The binder covers a surface in two parts: a set of strands with exposed hydrophobic side chains, and a patch of helices and loops that includes the target's C-terminus. The target is a Rho termination factor N-terminal domain-containing protein from Fusobacterium, and the binder is a 93-residue minibinder that meets it with two helices.

Target sequence: MIVKALEKIRHNEIVYEKNSIFEVDQHSGEVLIKKKAAEIVEENVDQEDELEKMTVAELKQKAEKLGIDLKATKKDDIIAEIKEVTNEL

Starting binder: SNSNMTPKEKRRFYKSRYKLFKRMHKQKIKSKPRYKRRAARLQKKLRKKGKKMSKKMVKKTKKKINSNFKQIIIDTRNIPKLTKLIAEAKKNQ

In silico complex, binder last:
């Protein structure tokens, strides 16, 4: 079970700060959620707003990880290609 | 779905979508277990060696763990969506 910390959590000798994302066993996760110390992670951990801060090289690497075969060469066009695909998801 | 496209344009459009989503699906199937293994190794490192690590190294390691689990969640959500998109693109070719 993967959870997001709503507060500082100590688990298996590791201290997780608020907003940390980590895996726990099913039982521990259910206890943490019942106590409202953690929650199930929301879908769409979105990185779209950060695309403008990336270099062209970083954008190409991101596209490769996504399996996108980029056709554009200009930064703004590359960002649009990535966004078009990620918006389908 | 069919408005404003000739049959040839429609076939090319859905063939291109099929290839894209199939590639994305393959990459996520391959990458998800890799992120899980890396996250597990980093958590073990913190548990076994965290007291001997500097505060800066601990913080960096926690950020890497967080990044790997975020990516696992993204892949887990998107794999079934990609399966549906692949099937739709195949159907409409």
């Amino acid at each position: 079970m993967i959870v997001k910390a709503l507060e500082k959590i100590r688990h298996n000798e590791i201290v997780y700060e608020k907003n940390s994302i980590f895996e726990v066993d099913q039982h521990s996760g259910e206890v943490l959620i019942k106590k409202k110390a953690a929650e199930i992670v929301e879908e769409n951990v979105d990185q779209e707003d950060e695309l403008e801060k990336m270099t062209v090289a970083e954008l190409k690497q991101k596209a490769e990880k996504l399996g996108i075969d980029l056709k554009a060469t200009k930064k703004d066009d590359i960002i649009a290609e990535i966004k078009e695909v990620t918006n389908e998801l | 779905s069919n408005s404003n496209m000739t049959p040839k344009e429609k076939r090319r459009f859905y063939k291109s979508r099929y290839k894209l989503f199939k590639r994305m699906h393959k990459q996520k199937i391959k990458s998800k277990p890799r992120y899980k293994r890396r996250a597990a190794r980093l958590q073990k490192k913190l548990r076994k060696k965290g007291k001997k690590m500097s505060k800066k190294m601990v913080k960096k390691t926690k950020k890497k763990i967080n990044s790997n689990f975020k990516q696992i969640i993204i892949d887990t959500r998107n794999i079934p969506k990609l399966t549906k998109l692949i099937a739709e693109a195949k159907k409409n070719q």

All structures and binding effects here are inferred by computation, and none has been observed experimentally. Each mutant is made from, and compared with, the best design so far, and every replacement is in the binder.

Problem: What do Phe69Lys, Arg77Lys and Lys81Gln do in helix 2?

Solution: Predicted affinity decreases sharply, and the starting design stays. Phe69 lay against the target's Ile2, Ile21, Phe22 and Glu23, while Arg77 and Lys81 hydrogen-bonded to target Asn44 and the Leu89 backbone, respectively. The mutant cannot be placed reliably. A charge on that largely hydrophobic patch is a plausible cause, though no replacement is isolated.

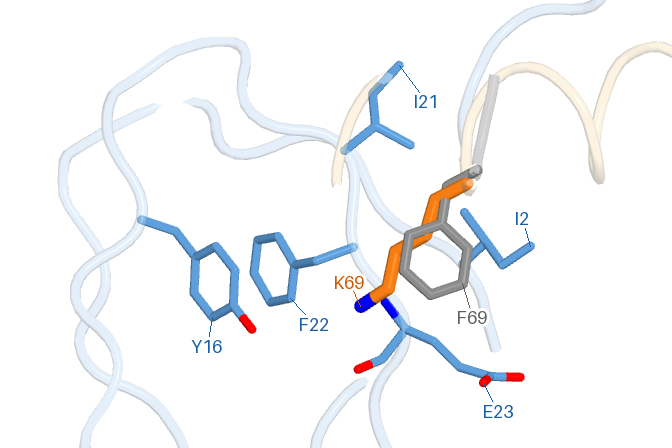
Phe69Lys is overlaid on the earlier pose, with the old side chain gray, the new one orange, and target Ile2, Ile21, Phe22 and Glu23 blue. Dashes in these pictures mark polar contacts in a single prediction; the text counts only contacts that most of the models share.

Problem: How does Leu20Trp in helix 1 fare with Ile74Tyr in helix 2?

Solution: The pair decreases predicted affinity and is dropped. Leu20 touched target Val85, and Ile74 target Val45. Larger aromatic rings may fit poorly there, but the mutant's position is uncertain.

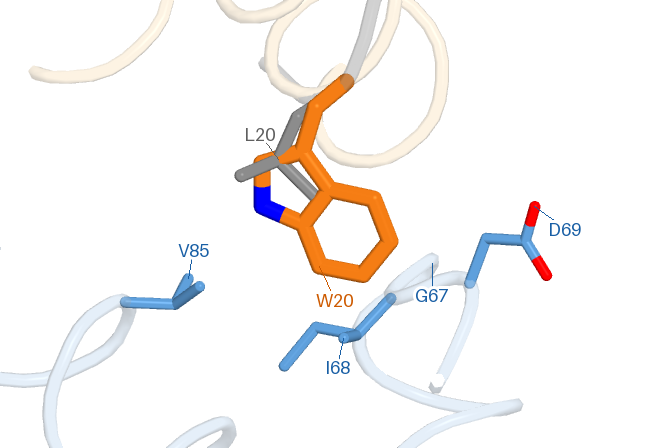
Leu20Trp is overlaid on the earlier pose near target Ile68 and Val85.

Problem: What follows from Arg38Lys in helix 1 and Asn78His in helix 2?

Solution: Predicted affinity increases, and both are kept. Position 38 has no lasting target contact before or after. His78 rests on target Leu89 as asparagine did; its ring may cover the leucine better, but the contacts do not explain the gain.

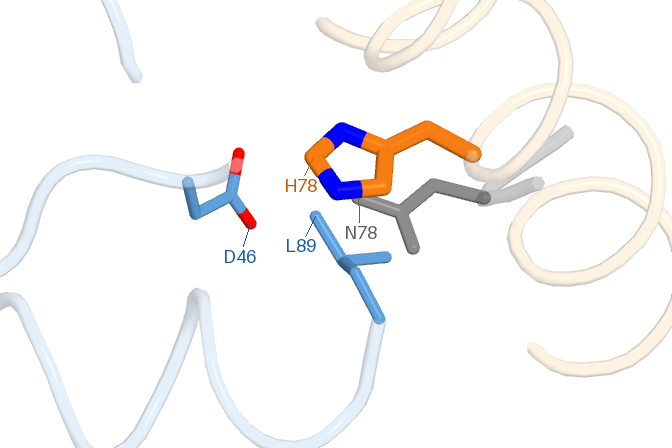
Asn78His is shown with target Asp46 and Leu89.

Problem: How do Asn66Lys and Ile73Lys suit helix 2?

Solution: They greatly decrease predicted affinity and are discarded. Asn66 hydrogen-bonded to the backbone of target Ile21, and Ile73 met target Ile2 and Val41. No dependable arrangement emerges, perhaps because lysine's charge is costly to bury among these hydrophobic residues.

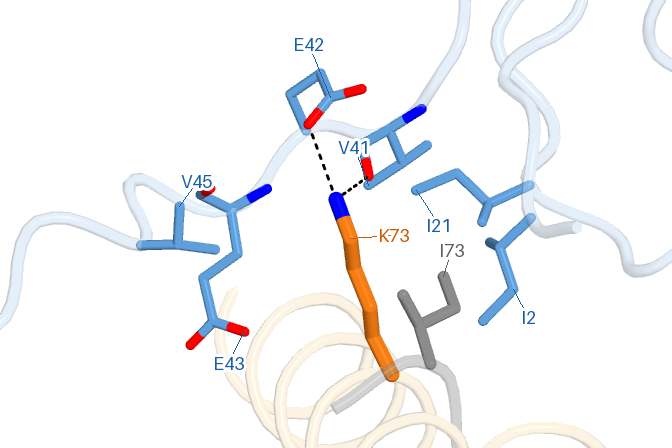
Ile73Lys appears with target Ile2, Ile21 and Val41.

Problem: What happens with Gln43Glu in helix 1, plus Lys70Leu and Ile73Ala in helix 2?

Solution: Predicted affinity increases, so all three carry forward. Binder Glu43 preserves the contact with target Ile14 and the hydrogen bond to Tyr16. Leu70 stays on target Ile21 and exchanges target Val45 for target Glu43, while Ala73 still reaches target Ile2 and Val41. Leucine may suit its nonpolar partner better than lysine did, though the credit cannot be divided.

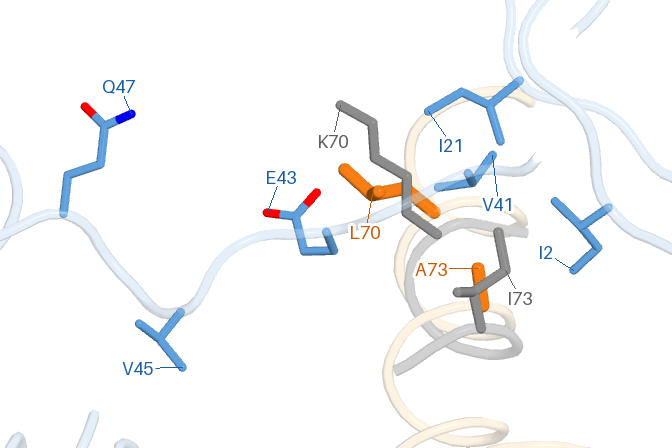
Ile73Ala and Lys70Leu are shown with target Ile2, Ile21, Val41 and Glu43.

Problem: What does Asn66Thr do alone in helix 2?

Solution: It increases predicted affinity and is retained. Threonine keeps the hydrogen bond to the backbone of target Ile21 and shifts its packing from target Ser20 to Ile21, which probably suits its methyl group. Elsewhere, binder Arg77 trades a hydrogen bond to the backbone of target Glu43 for a salt bridge, and binder Arg47 leaves target Asn12.

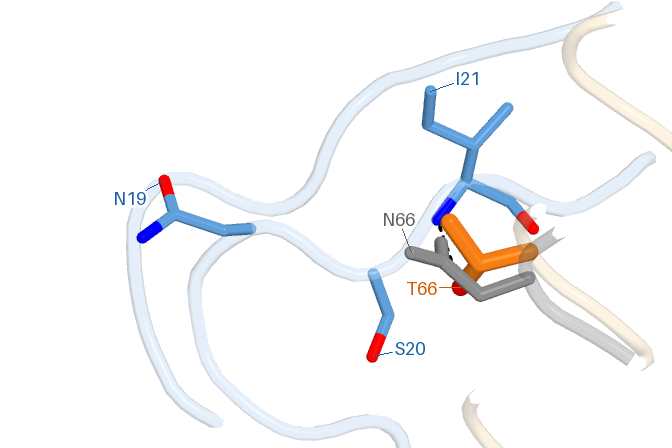
Asn66Thr appears beside target Asn19, Ser20 and Ile21.

Problem: What is the effect of Leu20Gln with Ile74Met?

Solution: Predicted affinity is about unchanged, and neither is adopted. Gln20 keeps leucine's contacts with target Ile68 and Val85 and adds hydrogen bonds to the target backbone at Gly67 and Asp69. These may only repay the cost of removing water from the amide. Position 74 grazes the target either way.

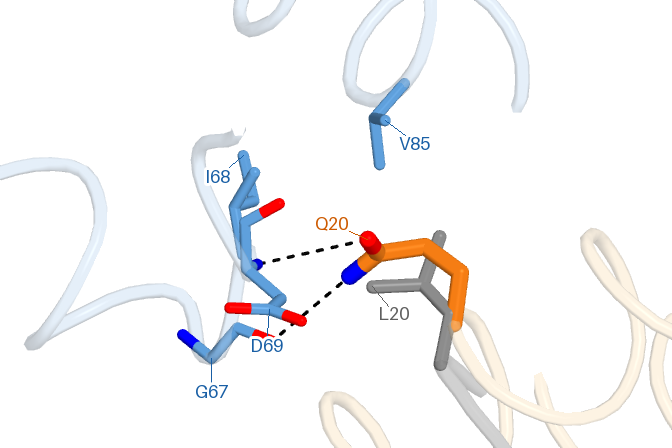
Leu20Gln is shown with target Gly67, Ile68, Asp69 and Val85.

Problem: How does Leu20Val fare alongside Ile72Tyr in helix 2?

Solution: A large decrease in predicted affinity rules this mutant out. Leu20 lay against target Ile68 and Val85, and Ile72 against target Ile2. Valine may be too short or tyrosine too bulky, but no trustworthy model of the complex settles it.

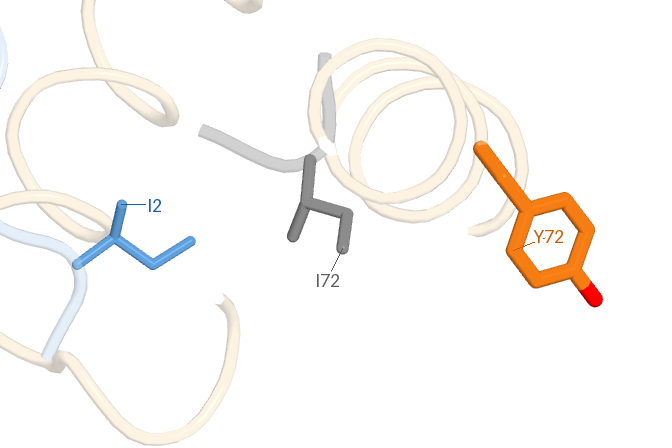
Ile72Tyr is overlaid on the earlier pose beside target Ile2.

Problem: What do Arg23Ser and Met24Phe do in helix 1?

Solution: Predicted affinity decreases, and both are dropped. Ser23 loses arginine's contact with target Gly67 and its salt bridge to Asp69, a possible cause. Phe24 keeps methionine's contacts with target Leu66 and Val85. Nearby, binder Gln27 gains a hydrogen bond to the backbone of target Lys65, while binder Leu20 loses target Ile68.

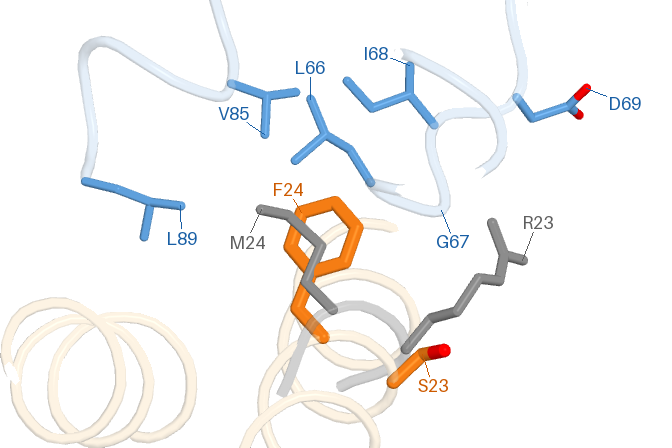
Met24Phe and Arg23Ser appear with target Leu66, Gly67, Asp69 and Val85.

Problem: What about Gln27Val and Lys28Gln, further along helix 1?

Solution: Together they increase predicted affinity and join the best design so far. Val27 rests against target Gly67, where glutamine bonded to the backbone. Lys28 only brushed target Leu66, whereas Gln28 lies against it and hydrogen-bonds to its backbone. The helix may sit more snugly: binder Met24 gains target Ile68 as Leu20 loses it, and binder Arg23 shifts its packing from target Gly67 to Asp69. Binder Arg77 also gains a hydrogen bond to the backbone of target Leu89.

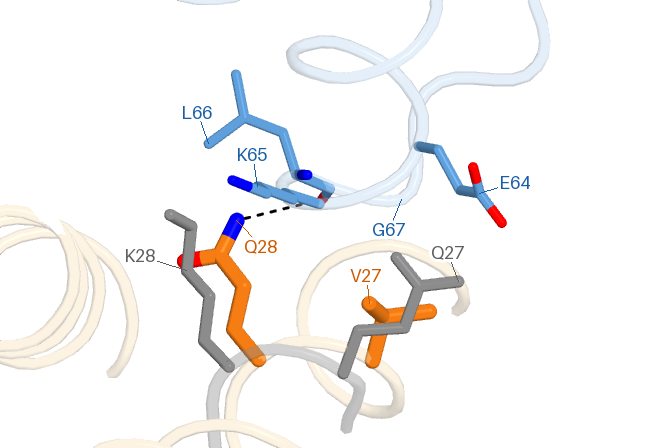
Gln27Val and Lys28Gln are shown with target Lys65, Leu66 and Gly67.

Problem: How do Arg23Glu and Leu46Met suit helix 1?

Solution: Predicted affinity holds roughly steady, and neither is kept. Arg23 bonded to the backbone of target Gly67 and touched Asp69, while Glu23 hardly reaches Gly67. Met46 covers target Ile14 as leucine did. The contacts leave unclear why so little changes.

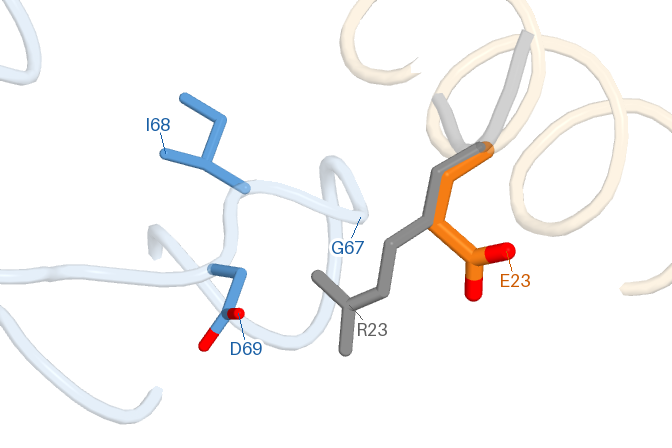
Arg23Glu appears near target Gly67, Ile68 and Asp69.

Problem: What does Leu82Met do alone in helix 2?

Solution: Predicted affinity decreases steeply, so leucine stays. Methionine still touches target Leu89, but binder Arg77 loses its hydrogen bond to that residue's backbone. Branched leucine may hold the target's terminus more firmly than flexible methionine, though this only partly explains so large an effect.

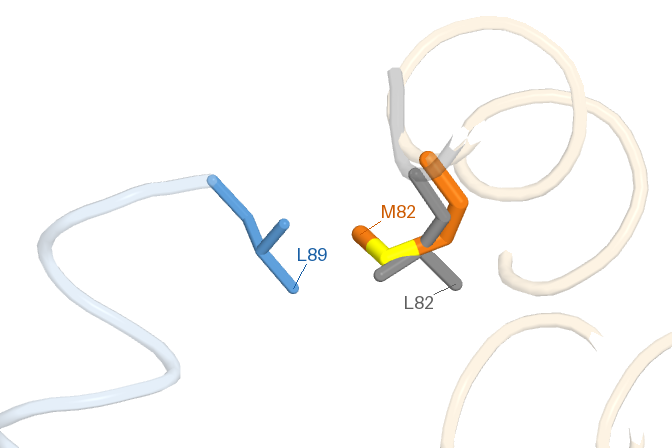
Leu82Met is shown beside target Leu89.

Problem: What follows from Arg17Met and Glu43Val in helix 1?

Solution: The mutant is set aside after a large decrease in predicted affinity. Its placement is unresolved, but the new side chains can make neither Arg17's salt bridge to target Glu88 nor binder Glu43's hydrogen bond to target Tyr16. Either loss could contribute.

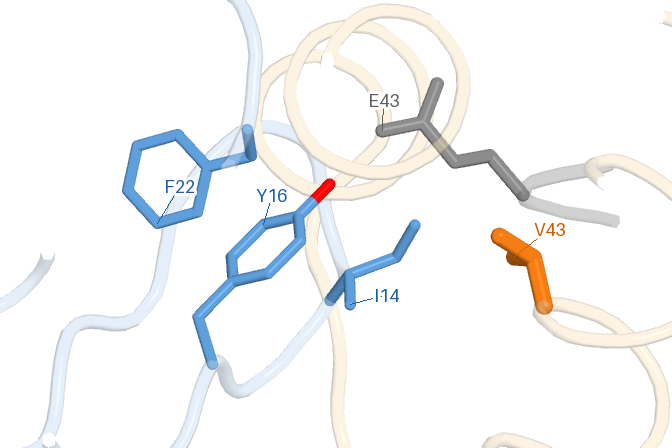
Glu43Val is overlaid on the earlier pose near target Ile14, Tyr16 and Phe22.

Problem: How does Leu20Phe fare with Ile65Phe and Ile74Leu in helix 2?

Solution: Predicted affinity decreases greatly, and none is retained. Leu20 sat on target Val85, while Ile65 skimmed target Tyr16 and Ile21, and Ile74 skimmed target Leu66. The new rings may crowd the interface, although the mutant has no well-defined position.

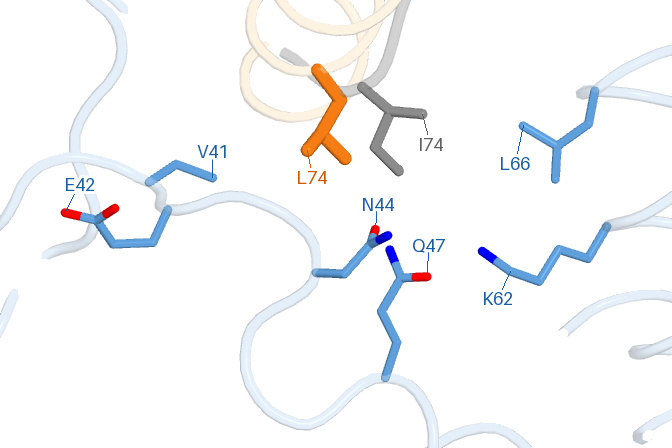
Ile74Leu is overlaid on the earlier pose with target Val41, Asn44, Gln47 and Leu66.

Problem: What does Arg23Phe do alone?

Solution: It decreases predicted affinity, so arginine stays. The ring touches target Gly67 but gives up the backbone hydrogen bond there and the contact with target Asp69. Since the Glu23 mutant also lost these at little cost, this site may simply prefer a polar side chain.

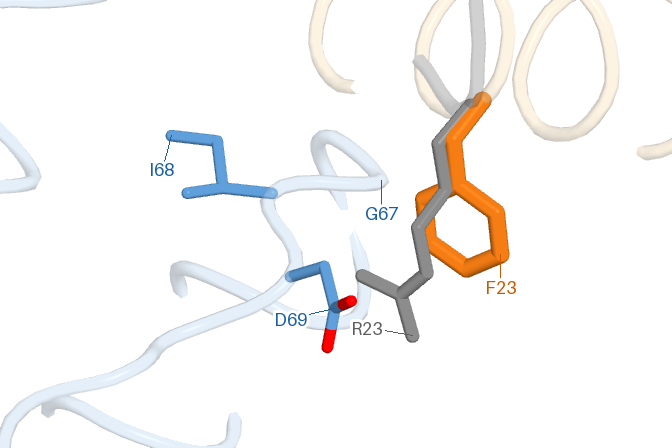
Arg23Phe appears with target Gly67, Ile68 and Asp69.

Problem: What happens with Arg47Leu in helix 1 and Lys81Trp in helix 2?

Solution: Predicted affinity decreases sharply, and both are discarded. Arg47 lay along target Glu13 and Ile14, and Lys81 touched target Leu89 and bonded to its backbone. The new contacts are uncertain, but positive charges plausibly suit the target's glutamate and C-terminus better than these hydrophobic groups.

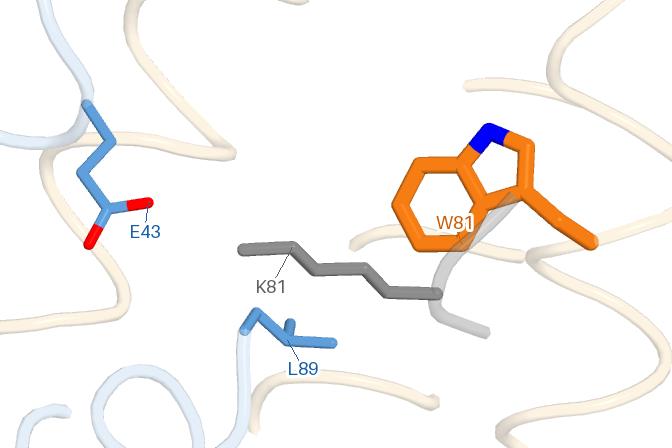
Lys81Trp is overlaid on the earlier pose near target Glu43 and Leu89.

The best design overall carries Gln27Val, Lys28Gln, Arg38Lys, Gln43Glu, Asn66Thr, Lys70Leu, Ile73Ala and Asn78His. Its predicted affinity is far higher than the starting binder's, and its interface is modelled with confidence.

Final binder: SNSNMTPKEKRRFYKSRYKLFKRMHKVQIKSKPRYKRKAARLEKKLRKKGKKMSKKMVKKTKKKITSNFLQIAIDTRHIPKLTKLIAEAKKNQ

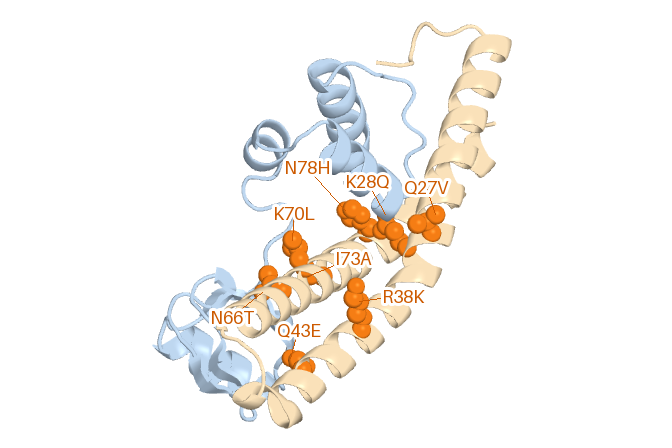
The final complex shows the target in pale blue and the binder in pale orange, with side chains that differ from the start as orange spheres.

On the target's strands, the predictions favor nonpolar cover for Ile2, Ile21 and Val41, supplied by binder Phe69, Leu70, Ile72 and Ala73. Binder Thr66 combines packing with a backbone hydrogen bond and is the only gain traced to a single replacement. Around target Ile14 and Tyr16, they favor a hydrogen-bonding side chain at binder position 43, leucine or methionine at 46, and arginine at 47.

On the helical patch, they favor binder Arg17 opposite target Glu88, medium-sized side chains at 20 and 24 against target Val85, and a long polar residue at 23, with Val27 and Gln28 by the target's Gly67 and Leu66. Target Leu89 is best surrounded by binder Arg77, His78, Lys81 and especially Leu82. The predictions disfavor Met82 and Phe23 in the binder. Less certainly, because these replacements came in groups, they also disfavor lysine at 66, 69 or 73, bulky rings at 20, 65, 72 or 81, and nonpolar residues at 17, 43 or 47.